Interviewer: The target is an HMA domain-containing protein from Polaribacter glomeratus, possibly just one domain of it.

Its sequence is: MNKKKKKMKTKNNEKKSLRKTISYLFFFIILIFSNCNKDDTQPNCGCDSETKAIINESTQLIGAITYKEQTQSNSYYTNRYWITITDSSCSNCAQHMIVCNEDLITNEILSILNSQTSLNVKFSGELKEVCEKRFDISNISYQLLTLTKIELQ

The starting minibinder, 94 residues long, is: DILSDMSKAISNGDEKLFKKVLDKMLSGHSEKDKEEVKKIMIEVFKQIQQVKSNPFLAIHTARNMMVAKFGLSKEEVPIPNDKIKAVQKAQASQ

Folding the sequences together gives this model.
């Protein structure tokens, strides 16, 4: 088919406009969640709650970072990054830490995770209580993590 | 406006109002594009409802889903640290 169709030009401009509209949708979500609750106090749980424990940088703790996609409609804390620690002295133990401040995850780590399902990282941060706990095996814990440092092992 | 209606929809979990806001924001686009975007954004809306009391998780959940499902770059959906810090600073001073 020869010629530049007016319809084809319009479609290319619509694609760029559509991506801008999608970016504006996200910007509105940021604005909505950036406004403070006027009447609410900070909850006892969540990323804005008090720190329950600190993982110092000197501990040099190693965990596996993964992106946890939603697999069920009623799953909690999905579609975000988790750091998981297993304990060789306890075969059924796992500690899942759901990352609060994902911007601290470096582009180097994110690039590797594009081709790998998990990656060992050295990290430090502040642990906070989850609002909703998954009910799985008794030796599995879930916490929220505000990173203070994260780096490749 | 649109921002006020979106805020009400998210706060109240009002999916019908959220769909109306989406229709307004997408009005300049084809029906095929509108339906595709709405389907994904309704999924985002539902996930945000589960974590909406935690603004950091809600923002990151929405961003991660939108990056994955729309094929966006992180530069197209930036999270400005200054805005998040300003919100937390304003909360502390109030």
């Amino acid at each position: 088919m020869n010629k530049k169709k007016k319809k084809m030009k319009t479609k290319n401009n619509e694609k760029k406009s559509l991506r801008k509209t999608i970016s504006y949708l996200f910007f509105f979500i940021i604005l909505i969640f950036s406004n403070c609750n006027k009447d609410d106090t900070q909850p006892n749980c969540g990323c804005d709650s008090e720190t329950k424990a600190i993982i110092n940088e000197s501990t040099q703790l190693i965990g596996a970072i993964t992106y946890k996609e939603q697999t069920q409609s009623n799953s909690y804390y999905t579609n975000r990054y988790w750091i998981t620690i297993t304990d060789s002295s306890c075969s059924n133990c796992a500690q899942h830490m759901i990352v609060c401040n994902e911007d601290l995850i470096t582009n180097e780590i994110l690039s590797i995770l594009n081709s790998q399902t998990s990656l060992n990282v050295k990290f430090s941060g502040e642990l906070k209580e989850v609002c909703e706990k998954r009910f799985d095996i008794s030796n599995i814990s879930y916490q929220l993590l505000t990173l203070t440092k994260i780096e490749l092992q | 406006d649109i921002l006020s209606d979106m805020s009400k929809a998210i706060s109240n979990g009002d999916e019908k109002l959220f769909k109306k806001v989406l229709d307004k924001m997408l009005s300049g686009h084809s029906e095929k594009d509108k339906e595709e975007v709405k389907k994904i954004m309704i999924e985002v809306f539902k996930q945000i409802q589960q974590v909406k009391s935690n603004p950091f998780l809600a923002i990151h959940t929405a961003r991660n889903m939108m990056v994955a499902k729309f094929g966006l770059s992180k530069e197209e959906v930036p999270i400005p640290n200054d805005k998040i810090k300003a919100v937390q600073k304003a909360q502390a001073s109030q």

Where does it sit?

Designer: Largely along a hydrophobic target helix running through Ile22, Phe26, Phe28 and Phe33. No binder here has been made or assayed, so all structures and outcomes are predictions.

Interviewer: The first trial is I48F/A62I. Both binder residues touch target Ile29, with Ile48 also on Phe33 and Ala62 on Phe26.

Designer: The pair is predicted to be harmful, and no reliable complex emerges. Two larger side chains may crowd the helix, though either could be responsible. The starting design remains the parent, our best so far.

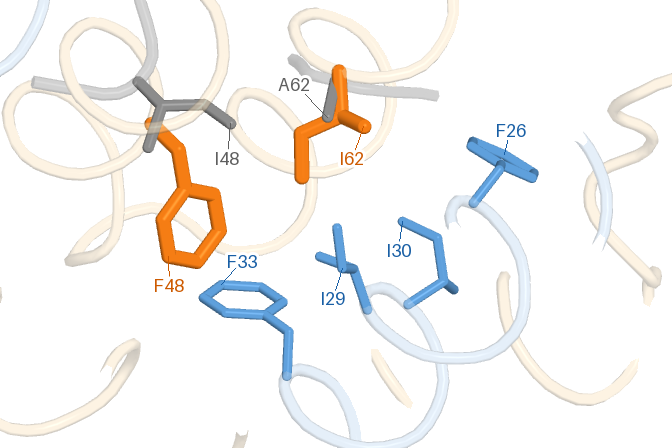
I48F/A62I beside target Phe26, Ile29 and Phe33, with old side chains gray, new ones orange and target residues blue. Dashes in these pictures mark polar contacts in a single prediction; the text goes by what most predictions agree on, which may be fewer bonds.

Interviewer: What about I2W, where the first binder helix rests on target Phe28?

Designer: It is predicted to be neutral. Tryptophan only grazes Phe28 and the binder shifts, so the bulk seems to add nothing. The parent stays.

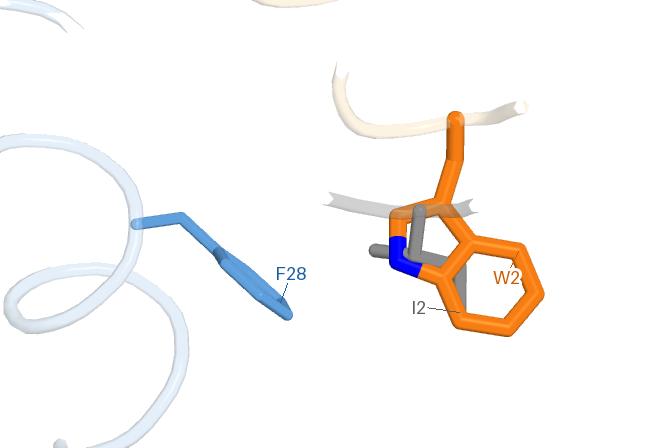
I2W near target Phe28.

Interviewer: E76H replaces a loop glutamate that forms a salt bridge with target Arg19 and a backbone hydrogen bond to Ser23.

Designer: Predicted affinity hardly moves, so we keep glutamate. Histidine lies against Arg19 and retains the backbone bond, suggesting the salt bridge is dispensable.

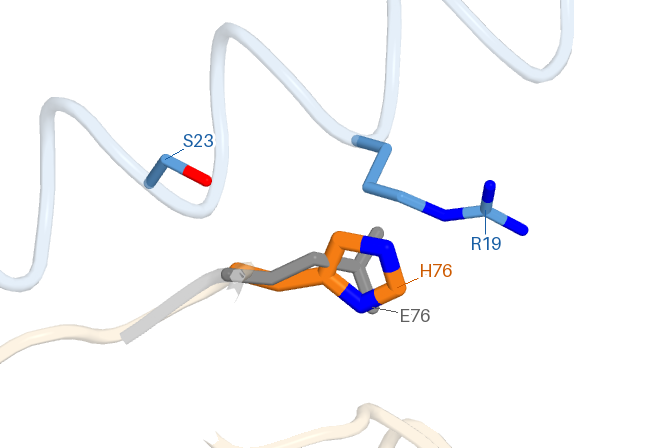
E76H with target Arg19 and Ser23, the old binder overlaid on the new pose.

Interviewer: Q88L/Q91D changes two glutamines in the binder's tail, neither in steady contact with the target.

Designer: This variant is superior by the score and becomes the parent. Leu88 settles against target Cys93, Ala94 and Asn139, while Asp91 hydrogen-bonds to Ser141. The tail probably gains a foothold, but the swaps' shares can't be separated.

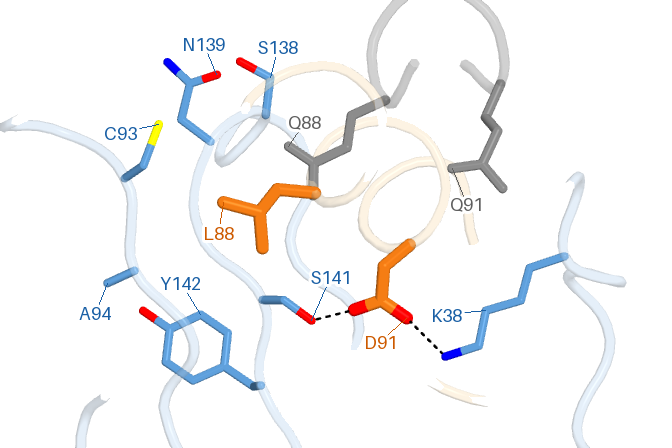
Q88L/Q91D with target Cys93, Ala94, Asn139 and Ser141, the old binder overlaid on the new pose.

Interviewer: And Q50A/A86F? Binder Gln50 lies on target Ile54, with a hydrogen bond between their backbones, and Ala86 just brushes target Ser34.

Designer: It is predicted to be strongly deleterious, with no dependable pose, and is dropped. Alanine may give up useful packing, or phenylalanine may not fit.

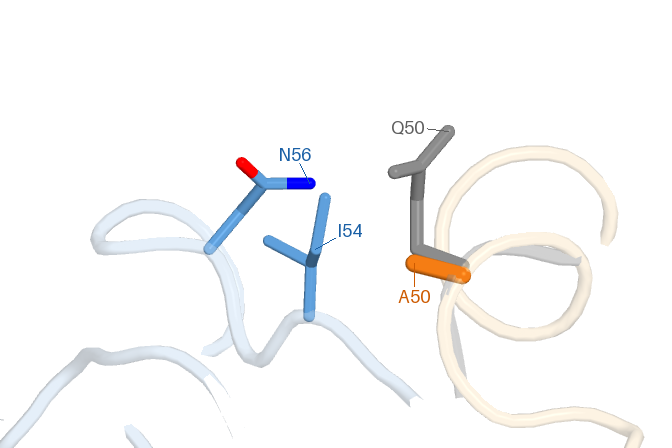
Q50A near target Ile54 and Asn56, the variant overlaid on the earlier pose.

Interviewer: K83I sits in the fifth binder helix, where lysine touches target Ile30 and Ser34.

Designer: Predicted affinity increases, and this is the new parent. Isoleucine keeps only the Ser34 contact, so the contacts don't explain the gain. Removing a charge beside a greasy helix might help.

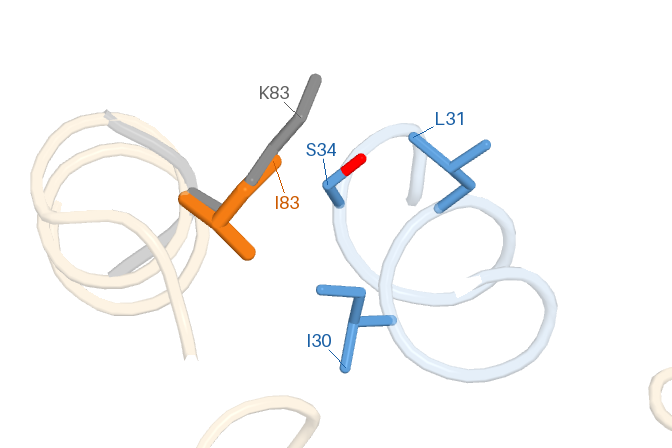
K83I beside target Ile30, Leu31 and Ser34.

Interviewer: In V51M/P55R, binder Val51 skims target Ala53, Ile54 and Ile55, while Pro55 starts the fourth helix against target Phe33 and Lys38.

Designer: The result is far inferior by the score and is discarded. Methionine still only skims. Arginine hydrogen-bonds to the target backbone at Phe33, Asn35 and Asn37, but binder Ile59 and Ala62 lose target Phe26. Those bonds may come at the cost of central packing, though neither swap is isolated.

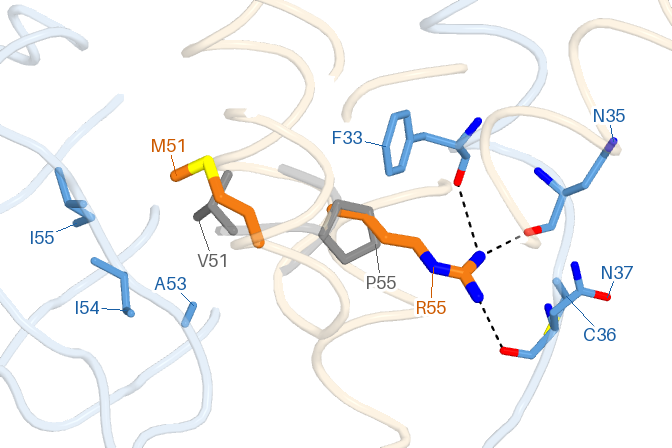
V51M/P55R with target Phe33, Asn35, Asn37, Ala53, Ile54 and Ile55.

Interviewer: What does R63H do? In this parent, the arginine leans on target Phe26 and forms a salt bridge with Asp87.

Designer: Predicted affinity decreases sharply, so arginine stays. Histidine still meets Phe26 but loses the bridge. Arginine's length and charge probably let it serve both partners.

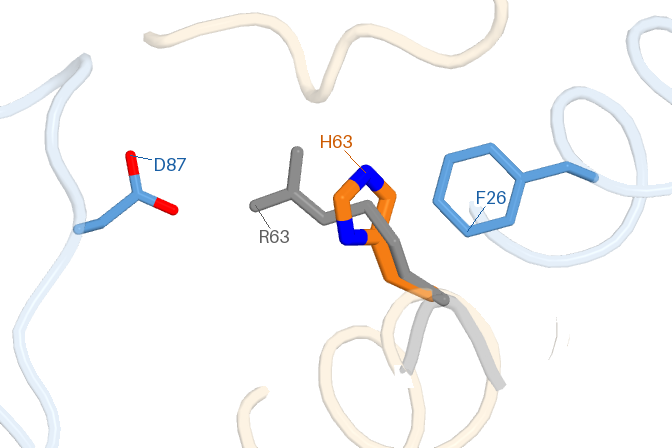
R63H with target Phe26 and Asp87.

Interviewer: V37I adds a carbon in the third binder helix, against target Leu18 and Ile22.

Designer: That is predicted to be harmless, without earning a place. Isoleucine touches the same pair, so either branched side chain seems adequate.

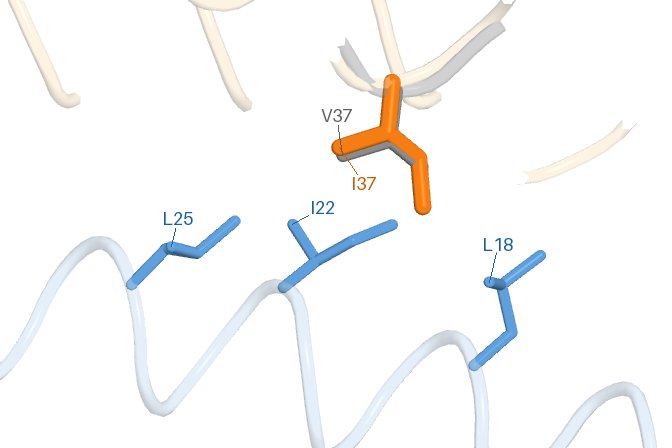
V37I near target Leu18, Ile22 and Leu25.

Interviewer: How does I84H fare? That fifth-helix isoleucine contacts target Asp87, Cys90 and Cys93.

Designer: It is about level by the score, leaving the parent unchanged. Histidine keeps Asp87 and Cys90 and hydrogen-bonds to Ser89, perhaps offsetting the lost Cys93 contact.

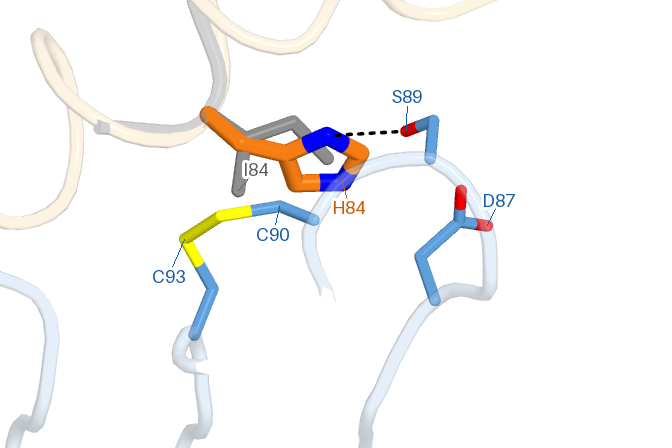
I84H with target Asp87, Ser89, Cys90 and Cys93.

Interviewer: T61Q lengthens a fourth-helix residue that rests on target Thr59.

Designer: It is predicted to be very harmful and isn't kept. Glutamine still reaches Thr59, but binder Ile59 and Ala62 lose target Phe26, and binder Asn64 loses its hydrogen bond to target Gln60. The longer side chain may nudge the helix out of place.

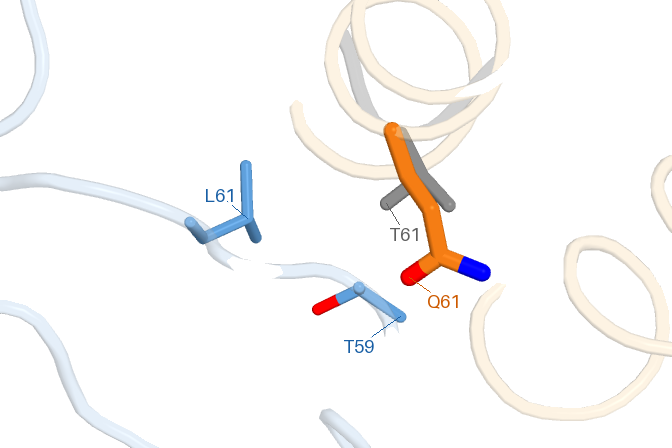
T61Q near target Thr59 and Leu61.

Interviewer: And A58E, where the same helix meets target Phe33?

Designer: Predicted affinity decreases steeply, and no trustworthy pose remains. Glutamate would likely bury a charge against an aromatic ring, in a space suited to a methyl group. Alanine stays.

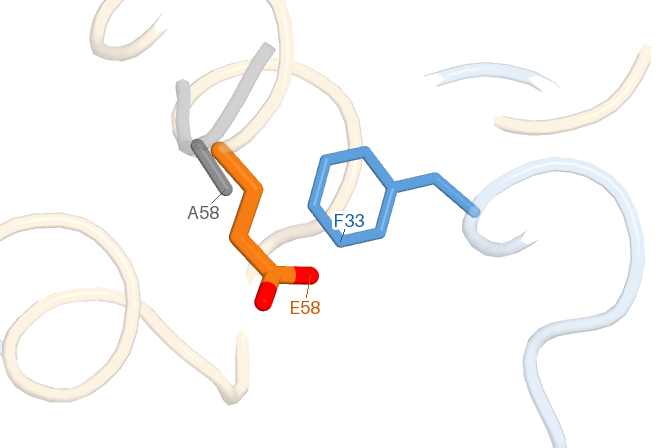
A58E beside target Phe33.

Interviewer: Take S7L/N64H. Binder Ser7 touches target Ile32, while Asn64 contacts target Leu61 and hydrogen-bonds to the backbone of Thr59 and Gln60.

Designer: Together they are predicted to be neutral, and neither is adopted. Leucine stays on Ile32. Histidine keeps the Gln60 bond and lies against Leu61 and Ile62, possibly trading a hydrogen bond for packing.

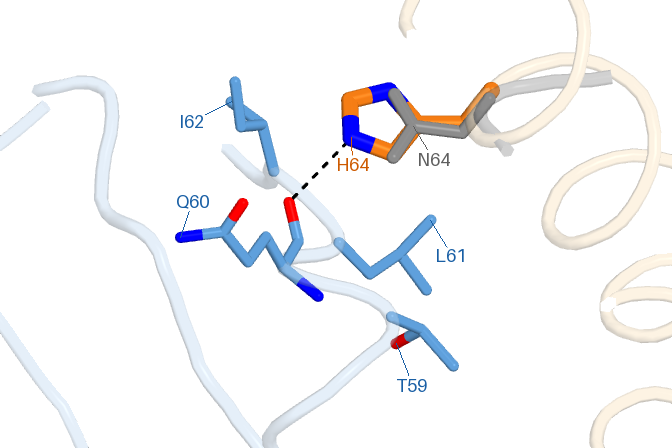
N64H with target Thr59, Gln60, Leu61 and Ile62.

Interviewer: L3K/Q50E introduces two charges. Binder Leu3 covers target Phe28 and Ile32, and Gln50 has its contacts with target Ile54.

Designer: Predicted affinity is essentially unchanged, as is the parent. Lysine retains only Phe28. Glutamate preserves both the packing and the backbone bond, plausibly because it is shaped like glutamine.

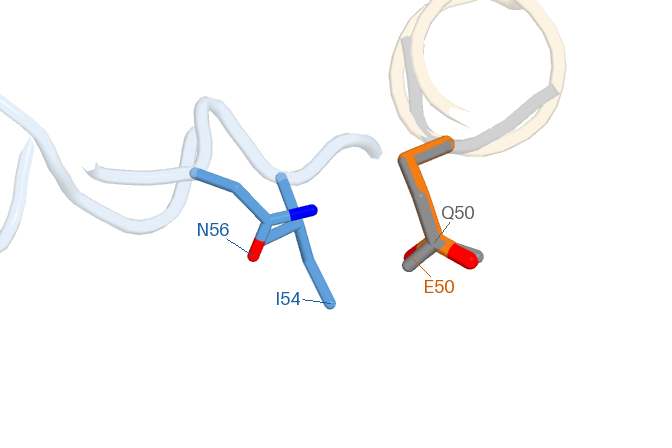
Q50E near target Ile54 and Asn56.

Interviewer: What about L3P alone, replacing that same leucine on target Phe28 and Ile32?

Designer: It is predicted to be harmless, though no improvement, so leucine remains. Proline also holds only Phe28. This close to the chain's start, it probably disturbs little helix.

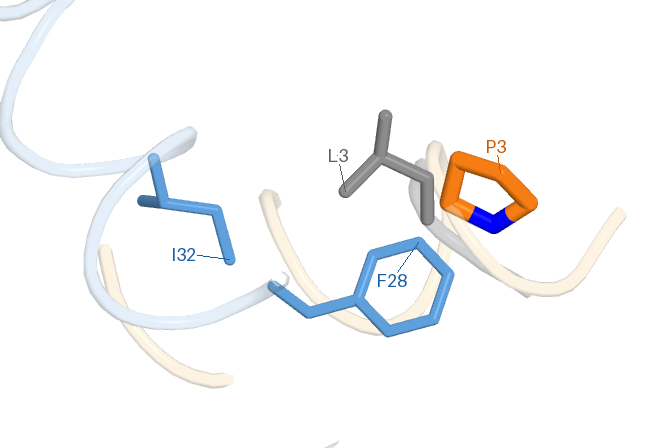
L3P beside target Phe28 and Ile32.

Interviewer: I84L revisits the isoleucine on target Asp87, Cys90 and Cys93.

Designer: The swap is predicted to be beneficial and joins the parent. Leucine contacts Asp87, Ser89 and Cys90. Branching farther from the backbone may fit this target loop better, and generally suits a helix.

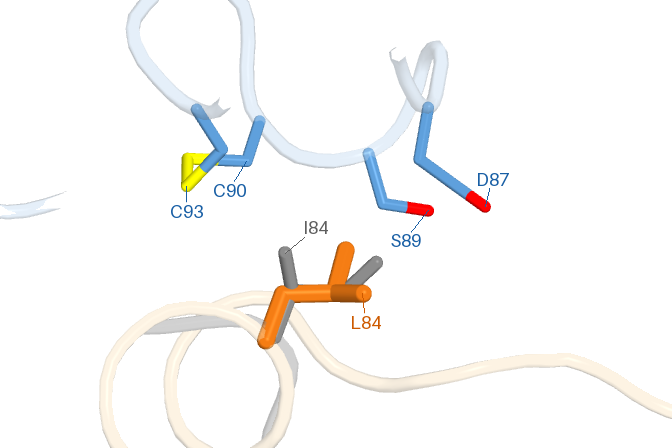
I84L with target Asp87, Ser89, Cys90 and Cys93.

Interviewer: Then L84D, replacing that leucine on target Asp87, Ser89 and Cys90?

Designer: It is greatly inferior by the score, so leucine stays. Aspartate makes no lasting contact, and the binder shifts. Since histidine is tolerated here, the likely trouble is a short, negative side chain near Asp87, more than polarity itself.

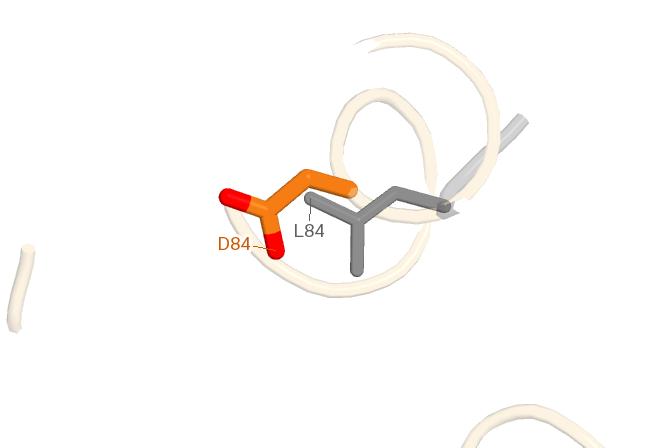
L84D, with the old binder overlaid on the new pose and no target residue near enough to draw.

Interviewer: Which design is best overall?

Designer: The one carrying K83I/I84L/Q88L/Q91D. It is far superior to the start by the score, with a confidently modelled interface, although Asp91 no longer makes a steady contact.

Its sequence is: DILSDMSKAISNGDEKLFKKVLDKMLSGHSEKDKEEVKKIMIEVFKQIQQVKSNPFLAIHTARNMMVAKFGLSKEEVPIPNDILKAVLKADASQ

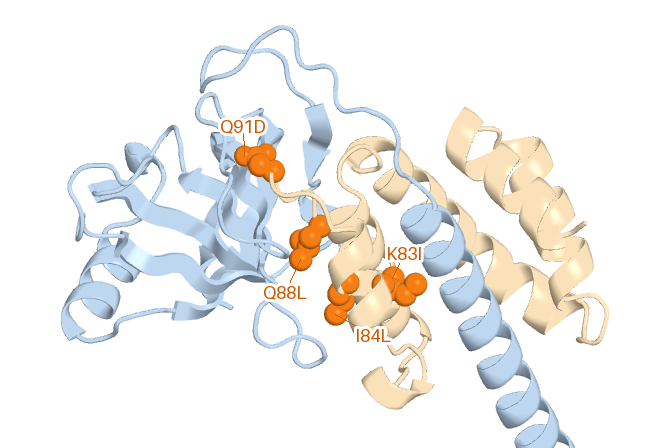
The final complex, with the target pale blue, the binder pale orange and changed side chains as orange spheres.

Interviewer: So what does this target want from a binder?

Designer: The predictions favor a hydrophobic cradle for its helix, with binder Met6, Ile10, Met25, Ala58, Ile59 and Met66 covering the target from Ile22 to Phe33. They favor compact residues at binder positions 58 and 61, and arginine at 63 to reach target Asp87. Toward the tail, they favor isoleucine at 83, leucine at 84, and Leu88 introduced together with Asp91. Binder positions 2, 3, 37 and 76 look more forgiving.

They disfavor negative charge at binder positions 58 and 84, histidine at 63 and glutamine at 61. Added bulk at 48 and 62, Q50A/A86F and V51M/P55R are also disfavored, though only as pairs. Extra hydrogen bonds seem a poor bargain when the packing around target Phe26 gives way.